A binder at this site has to handle several arginines and lysines, exposed loop backbone and a small hydrophobic patch, all close together. The target was a type IV restriction endonuclease Mrr domain-containing protein from Clostridia, and the binder was an antibody Fv.

Target sequence: MGEVTRILAALKTVRPSPTCEEYDLHHLVAQALEKAGIPFTHEAHLEKGARIDFLAGTIGIEVKKRAARATIMKQIGRYLDSASVSCLIVATRHGVDLPAKLHGKPVYTVCLSRNWGIAI

Starting Fv: VH: EVQLVESGGGLVQPGGSLRLSCVASGFTFSDYGFNWVRQAPGKGLEWLSYIDDDSRDIYYADSVKGRFTISRDNAKNSMYLQMNSLRAEDTAVYYCVRDLPLETELSEEETESSWGQGTLVTVSS VL: DIVMTQSPLSLPVTPGEPASISCRSSQSFGEVLAKFIDWYLQKPGQSPQLLIYLLSKRASGVPDRFSGSGSGTDFTLKISRVEAEDVGVYYCMQAYDNPTFGQGTRLEIK

Computed backbone of the complex, before any changes:
Amino acid sequence: MGEVTRILAALKTVRPSPTCEEYDLHHLVAQALEKAGIPFTHEAHLEKGARIDFLAGTIGIEVKKRAARATIMKQIGRYLDSASVSCLIVATRHGVDLPAKLHGKPVYTVCLSRNWGIAI
Amino acid sequence: EVQLVESGGGLVQPGGSLRLSCVASGFTFSDYGFNWVRQAPGKGLEWLSYIDDDSRDIYYADSVKGRFTISRDNAKNSMYLQMNSLRAEDTAVYYCVRDLPLETELSEEETESSWGQGTLVTVSS
Amino acid sequence: DIVMTQSPLSLPVTPGEPASISCRSSQSFGEVLAKFIDWYLQKPGQSPQLLIYLLSKRASGVPDRFSGSGSGTDFTLKISRVEAEDVGVYYCMQAYDNPTFGQGTRLEIK
Repeated sequence: MGEVTRILAALKTVRPSPTCEEYDLHHLVAQALEKAGIPFTHEAHLEKGARIDFLAGTIGIEVKKRAARATIMKQIGRYLDSASVSCLIVATRHGVDLPAKLHGKPVYTVCLSRNWGIAI
Repeated sequence: EVQLVESGGGLVQPGGSLRLSCVASGFTFSDYGFNWVRQAPGKGLEWLSYIDDDSRDIYYADSVKGRFTISRDNAKNSMYLQMNSLRAEDTAVYYCVRDLPLETELSEEETESSWGQGTLVTVSS
Repeated sequence: DIVMTQSPLSLPVTPGEPASISCRSSQSFGEVLAKFIDWYLQKPGQSPQLLIYLLSKRASGVPDRFSGSGSGTDFTLKISRVEAEDVGVYYCMQAYDNPTFGQGTRLEIK
């Protein structure tokens, strides 16, 4: 799980402005992964027509401006059901609480807005 | 101020159709998902349908699936419920409800009442 | 669908006394998923209003005499001292899947 740690470290360098839209967040995440030398597929196709924002090896990354309460659990469950995904990172603008495991696979969360405060 | 205003209710015969509208103001409409919830006279609350911010995720309760269609027009800050094949048991007050985001801290504005005042639909011969 | 079952359905309370409303789900929730439990109050003649979200957080303007808690299948709304303005029907709701409401608990002042 050194690769998950590398990806999480890269995501902690992302510092979105208050006005970033979800498209801008994807761009910032892509740049952070590239700078860290992490190969990935943007908008990767999974089984049954599912599409995840980023796939780095078997590590899925979903980037959201705002996690929709009504859909988030269904969406991440679909990704974790894919044999191509061994764990999922959910990066959101503001903090969310998600289970640390779902469908037997690890789930990590990153609060991108908190990245501004890391250098205390 | 967050406001949700439903309209389009009225009296209709069984088998008829109605289209409900919900017009929103006081917040960025396109940032939120929305629900329809109804309450039959003297009864409890029943969730009917959900639509997300870009209309890609849409869900229905089994009781209305195939008869009701939720939609939205973000340019008009509006959500709709097309109700077809209406039955007597569809008689209720229909509420437009803004969905809550899944965040550990919500703003005061996000925790204010996010329900409209409702519009009455009566299905009767 | 996840069924939410409230008890009691009718709750007469003397002003100043505590009240407790129970909500039981047909599906067990773990600690994080229990955060998908909300409580609403519908005062007479009004639309429902949010009281408690994410299991235990009070909505804006809700007094601290209201508290929510629970885990597994059992969830509770407590009012430490009931006041006349608390009259109405209380609903629990799960938002983990397609939302479902409890039947409601009518709180009345004796």

All structures were computer models, and effects on binding were predicted from them rather than measured. Numbering is sequential along each chain, and residues without a heavy-chain or light-chain label belong to the target.

The starting Fv laid CDR-H3 along the backbone of Ala67 and Gly95, while its acidic side chains met Lys65, Arg66, Arg69 and Lys74. Each candidate was built on and compared with the best design so far, the template.

Candidate 1 carried heavy-chain D99T/L100I/T104S in CDR-H3. The aspartate and leucine had grazed Arg69, while the threonine made a backbone hydrogen bond to Gly95 and lay against Val96 and Asp97. Computed binding fell sharply, and no reliable complex emerged. Losing the threonine's methyl group may have loosened the packing, but the edits were not tested separately.

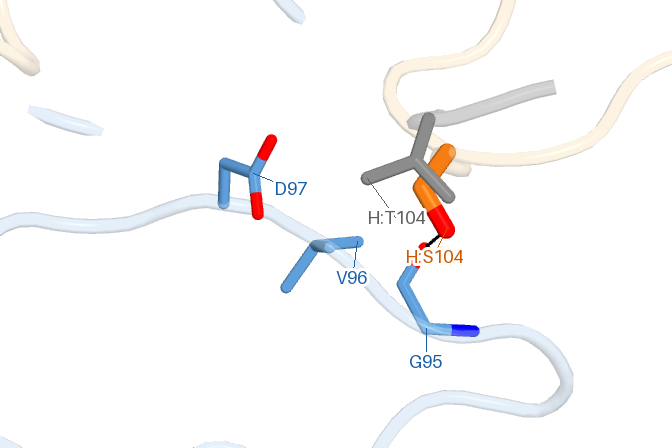
Heavy-chain T104S is shown with the old side chain gray, the new one orange, and target Gly95, Val96 and Asp97 blue. Throughout, dashed lines are the polar contacts of just the one model drawn; the text goes by what most predictions agree on, which may be fewer bonds.

Candidate 2 combined heavy-chain Y32M/Y59S with light-chain F36L. These rings had rested, respectively, on Arg66, on Thr71 and Lys74, and on Arg69 and Met73. It came out far behind in the prediction, without a dependable binding mode. Aromatic faces suit long arginine and lysine side chains, so removing three probably cost too much packing.

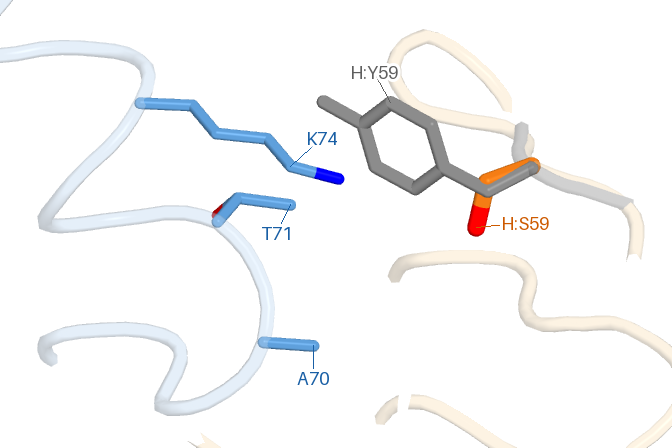
Heavy-chain Y59S is overlaid on the template's pose beside target Ala70, Thr71 and Lys74.

Candidate 3 was heavy-chain L102F, in CDR-H3, where leucine had touched Arg69 and paired backbones with Ala67. Predicted binding improved, and this became the template. Phenylalanine kept those contacts and added packing against Ala67, Ile72 and Val96, apparently filling a hydrophobic recess more fully. Heavy-chain Asp57 also reached Gln75 and Arg78, and heavy-chain Asp99 bonded to the Arg69 backbone, although heavy-chain Glu103 lost its salt bridge to Arg66.

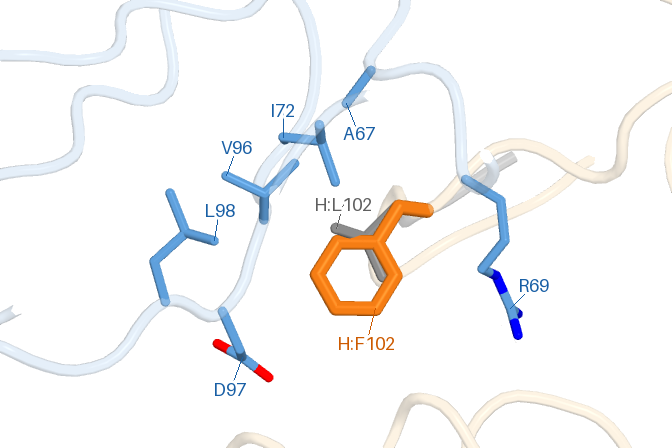
Heavy-chain L102F is shown among target Ala67, Arg69, Ile72 and Val96.

Candidate 4 introduced heavy-chain Y32I/R56M/L100R. The tyrosine had skimmed Arg66, the arginine sat near the like-charged Arg51, and the leucine leaned on Arg69. This was expected to be a much weaker binder and could not be placed confidently. A new positive charge beside Arg69 may have outweighed any relief near Arg51.

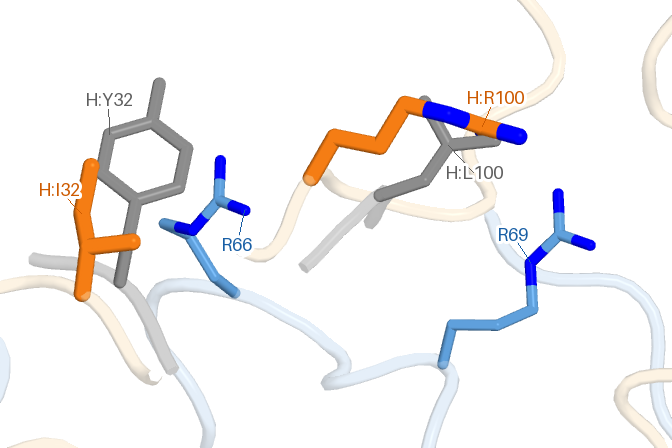
Heavy-chain L100R and Y32I are overlaid on the template's pose with target Arg66 and Arg69.

Candidate 5 carried light-chain L33Y/Y53L/L54I. The CDR-L1 leucine had contacted Met73 and Pro99, while the other two, in the framework and CDR-L2, only brushed Arg69. Predicted binding was essentially unchanged, so the template stayed. The new tyrosine found no steady partner and the other positions remained marginal. Heavy-chain Thr104 gained a bond to the His94 backbone, perhaps offsetting losses that included the salt bridge from heavy-chain Glu110 to Arg66.

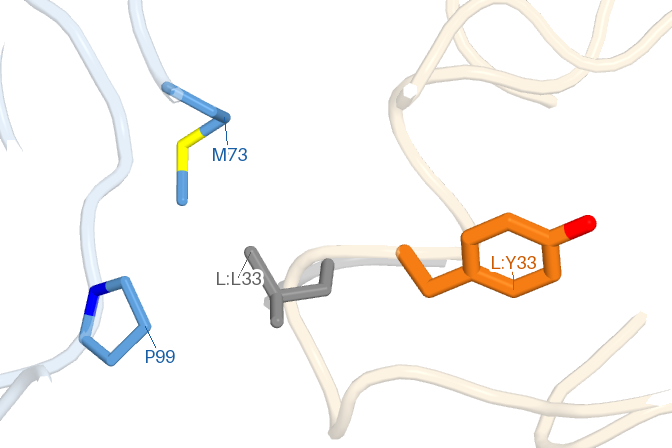
Light-chain L33Y is shown with target Met73 and Pro99.

Candidate 6 was heavy-chain Y32E, replacing the CDR-H1 tyrosine at the edge of Arg66. It finished about level in the prediction and was not kept. The glutamate formed a salt bridge with Arg66, which may have only repaid the cost of taking the charges out of water.

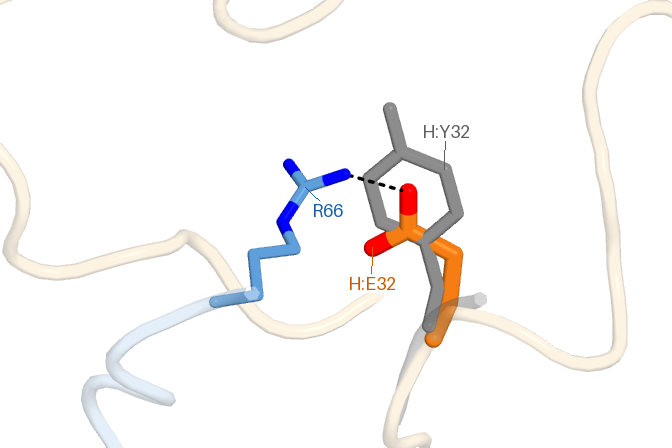
Heavy-chain Y32E is shown beside target Arg66.

Candidate 7 joined heavy-chain R56E/P101W to light-chain L33M. The arginine had been near Arg51, the proline lightly touched Arg66, Ala67 and Arg69, and the leucine lay on Met73 and Pro99. Computed binding hardly moved, leaving the template in place. Tryptophan settled against Arg66, Ala67 and Ala68, and heavy-chain Glu103 regained Arg66, but neither of the other new residues held a contact. Gains and losses may have cancelled.

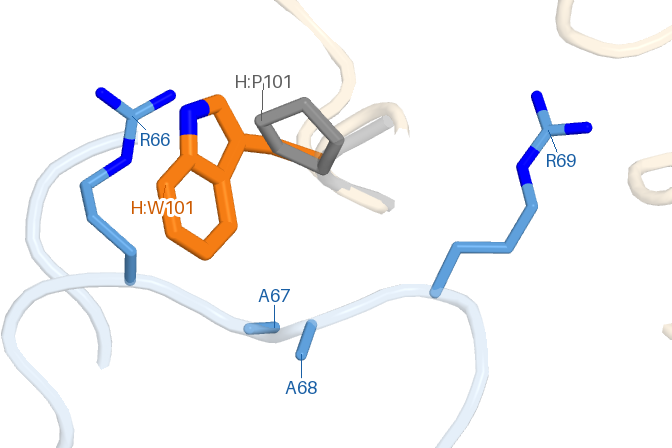
Heavy-chain P101W is shown along target Arg66 through Arg69.

Candidate 8 combined heavy-chain D99Y/E110D with light-chain D97E. The original residues had, in order, hydrogen-bonded to the Arg69 backbone and formed salt bridges with Arg66 and Lys74. Predicted binding was greatly reduced, with no trustworthy pose. Tyrosine may have crowded the target loop, and even swaps that preserve charge can shift a carboxylate away from its partner.

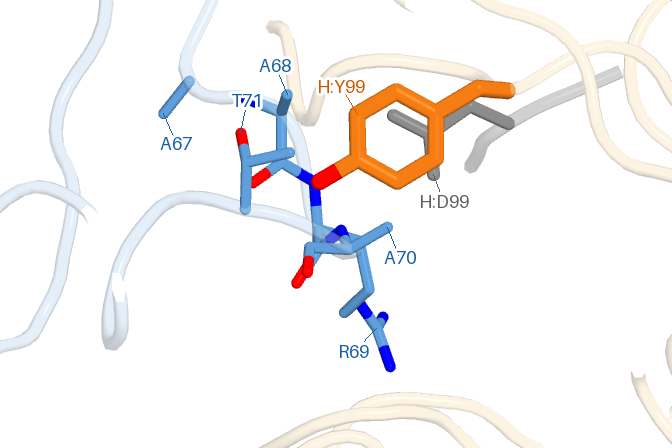
Heavy-chain D99Y is overlaid on the template's pose beside target Ala67 through Thr71.

Candidate 9 paired heavy-chain D99E with light-chain A95S/N98D in CDR-L3. The aspartate had bonded to the Arg69 backbone, the alanine scarcely reached Arg69, and the asparagine hydrogen-bonded to Lys74. It came out ahead in the prediction, and all three edits entered the template. The longer glutamate reached the backbone of both Arg69 and Ala70, serine hydrogen-bonded to Arg69, and the new aspartate formed a salt bridge with Lys74. The backbones of heavy-chain Leu100 and heavy-chain Pro101 also engaged Arg69, while heavy-chain Phe102 slipped off Ile72. The richer polar network probably helped, though no single edit can be credited.

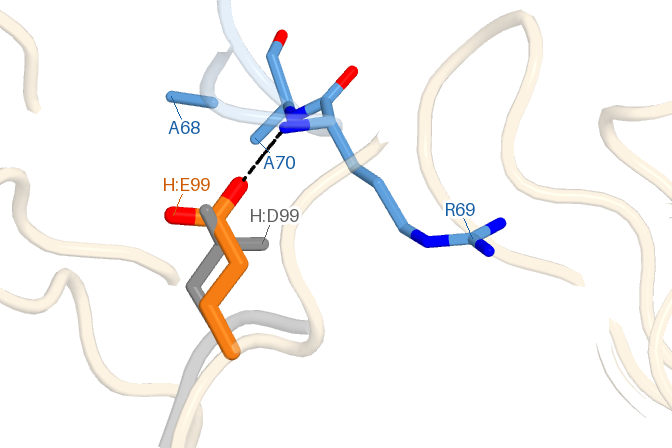
Heavy-chain D99E is shown with target Ala68, Arg69 and Ala70.

Candidate 10 carried heavy-chain Y32E/F102L and light-chain V32S. The tyrosine had touched Arg66, the phenylalanine Ala67, Arg69 and Val96, and the valine Asp97, Leu98 and Pro99. Computed binding dropped steeply, and the pose became uncertain. Since the glutamate edit alone had been neutral earlier, the likelier cause was thinning two hydrophobic contacts at once.

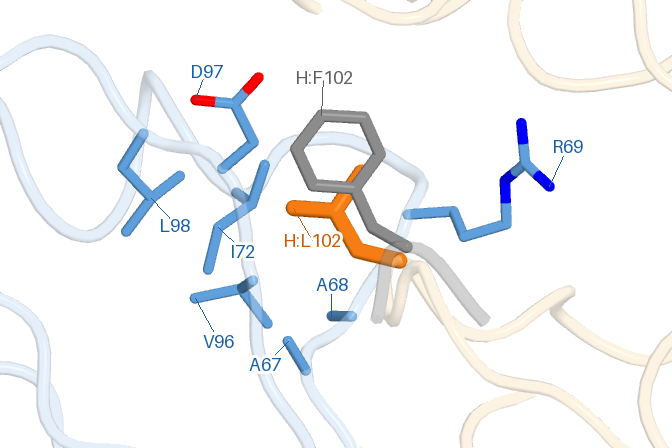
Heavy-chain F102L is shown among target Ala67, Arg69, Ile72 and Val96.

Candidate 11 was heavy-chain Y32N/D57V/F102K, changing the same two rings and a CDR-H2 aspartate that had contacted Thr71 and bonded to Gln75. The prediction put it far behind, with no convincing complex. Lysine plausibly fitted poorly between positive Arg69 and nonpolar Val96, though the other edits may have contributed.

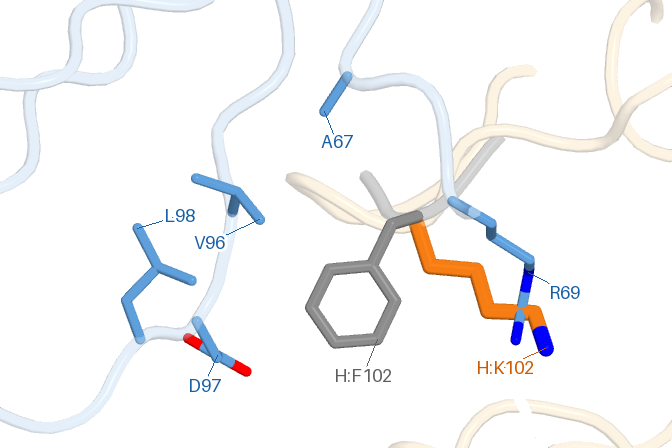
Heavy-chain F102K is overlaid on the template's pose near target Ala67, Arg69 and Val96.

Candidate 12, heavy-chain Y59F, removed the hydroxyl from a CDR-H2 ring lying on Thr71 and Lys74. Predicted binding stayed about the same, as did the template. Phenylalanine retained both contacts and added Ala70, while heavy-chain Tyr50 lost Thr71 and heavy-chain Asp57 lost Gln75. The hydroxyl therefore seemed dispensable.

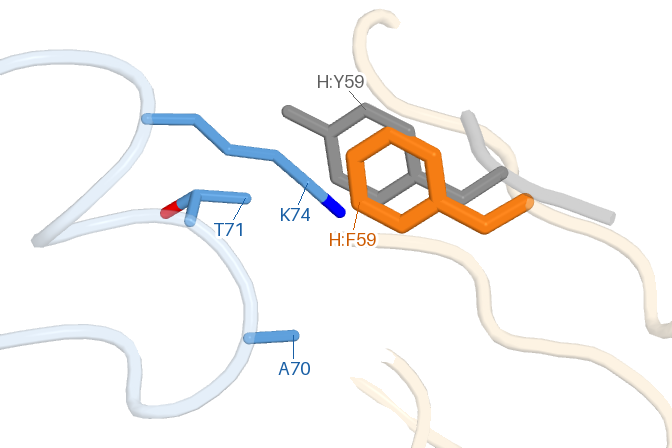
Heavy-chain Y59F is shown with target Ala70, Thr71 and Lys74.

Candidate 13 was heavy-chain L100G, at a leucine that had held Arg69 through both packing and a backbone hydrogen bond. This edit alone was expected to give a far weaker binder, and no reliable pose remained. Glycine removes the side chain and adds flexibility, so it probably both uncovered Arg69 and loosened CDR-H3.

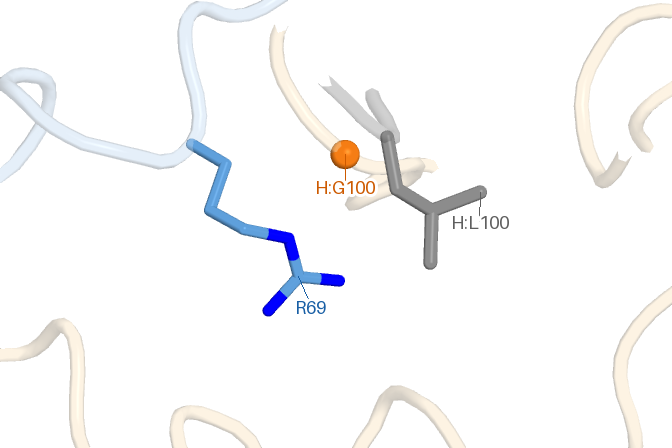
Heavy-chain L100G is shown beside target Arg69.

Candidate 14, heavy-chain E103D, shortened a CDR-H3 residue that had touched Arg66, Ala67 and His94 and bonded to the Ala67 backbone. Computed binding went up, and the edit was carried forward. Aspartate kept the same partners, but heavy-chain Thr104 now lay against Gly95, and heavy-chain Glu105 gained packing and a backbone hydrogen bond with His94. The shorter side chain may have let the loop sit closer, outweighing a lost bond from heavy-chain Asp57 to Gln75.

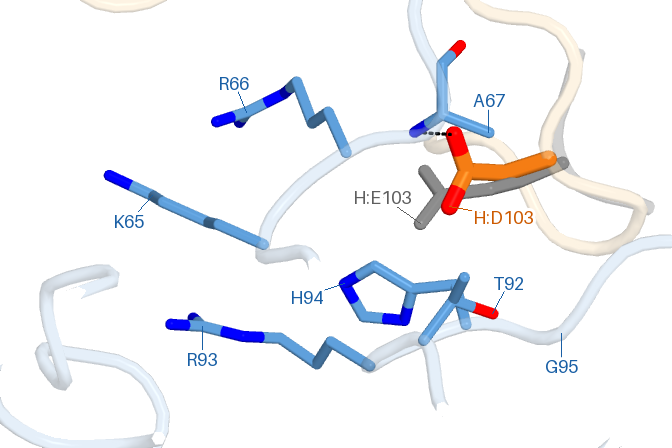
Heavy-chain E103D is shown near target Arg66, Ala67, His94 and Gly95.

Candidate 15 was light-chain V32I, in CDR-L1, where valine had rested against Asp97, Leu98 and Pro99. Predicted binding was effectively unchanged, and valine stayed. Isoleucine met the same residues, so its extra carbon apparently added little.

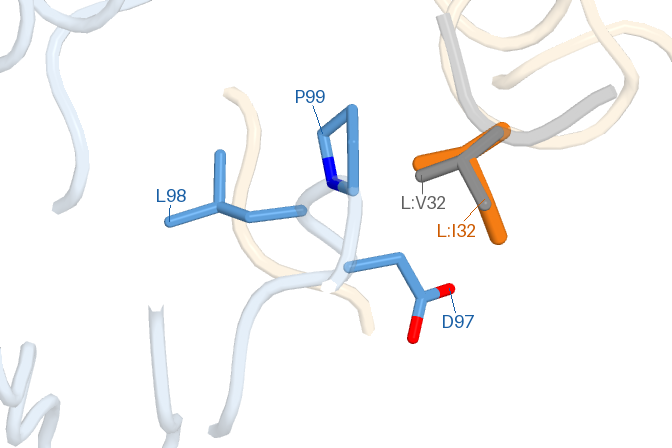
Light-chain V32I is shown with target Asp97, Leu98 and Pro99.

The best design was candidate 14, carrying heavy-chain D99E/L102F/E103D and light-chain A95S/N98D. It came out far ahead of the starting Fv in the prediction, with a confidently modelled interface.

Final Fv: VH: EVQLVESGGGLVQPGGSLRLSCVASGFTFSDYGFNWVRQAPGKGLEWLSYIDDDSRDIYYADSVKGRFTISRDNAKNSMYLQMNSLRAEDTAVYYCVRELPFDTELSEEETESSWGQGTLVTVSS VL: DIVMTQSPLSLPVTPGEPASISCRSSQSFGEVLAKFIDWYLQKPGQSPQLLIYLLSKRASGVPDRFSGSGSGTDFTLKISRVEAEDVGVYYCMQSYDDPTFGQGTRLEIK

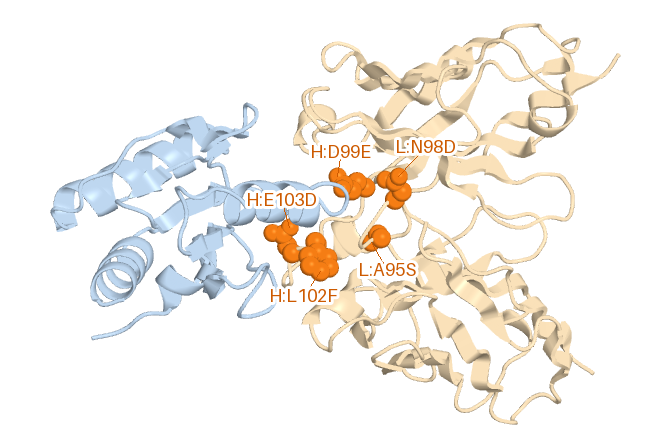
The final complex is shown with the target pale blue, the binder pale orange, and side chains that differ from the start as orange spheres.

Overall, the predictions favored a binder that surrounded Arg69 and paired CDR-H3 with the backbone at Ala67, His94 and Gly95. That meant heavy-chain glutamate at 99, leucine at 100, phenylalanine at 102 and the shorter acid at 103, with threonine retained at 104. Light-chain positions 36, 38 and 95 met Arg69 with a ring, an acid and a hydroxyl. Acids at heavy-chain 31 and 110 faced Arg66, and those at light-chain 97 and 98 faced Lys74. Either tyrosine or phenylalanine served at heavy-chain 59, and valine or isoleucine at light-chain 32.

The clearest thing to avoid was glycine at heavy-chain 100. Combined edits also argued, less directly, against positive charge near Arg69, bulk at heavy-chain 99 and stripping several aromatic contacts. An extra salt bridge from heavy-chain 32 brought no predicted gain, whereas every improvement came with new CDR-H3 contacts to the target's loops.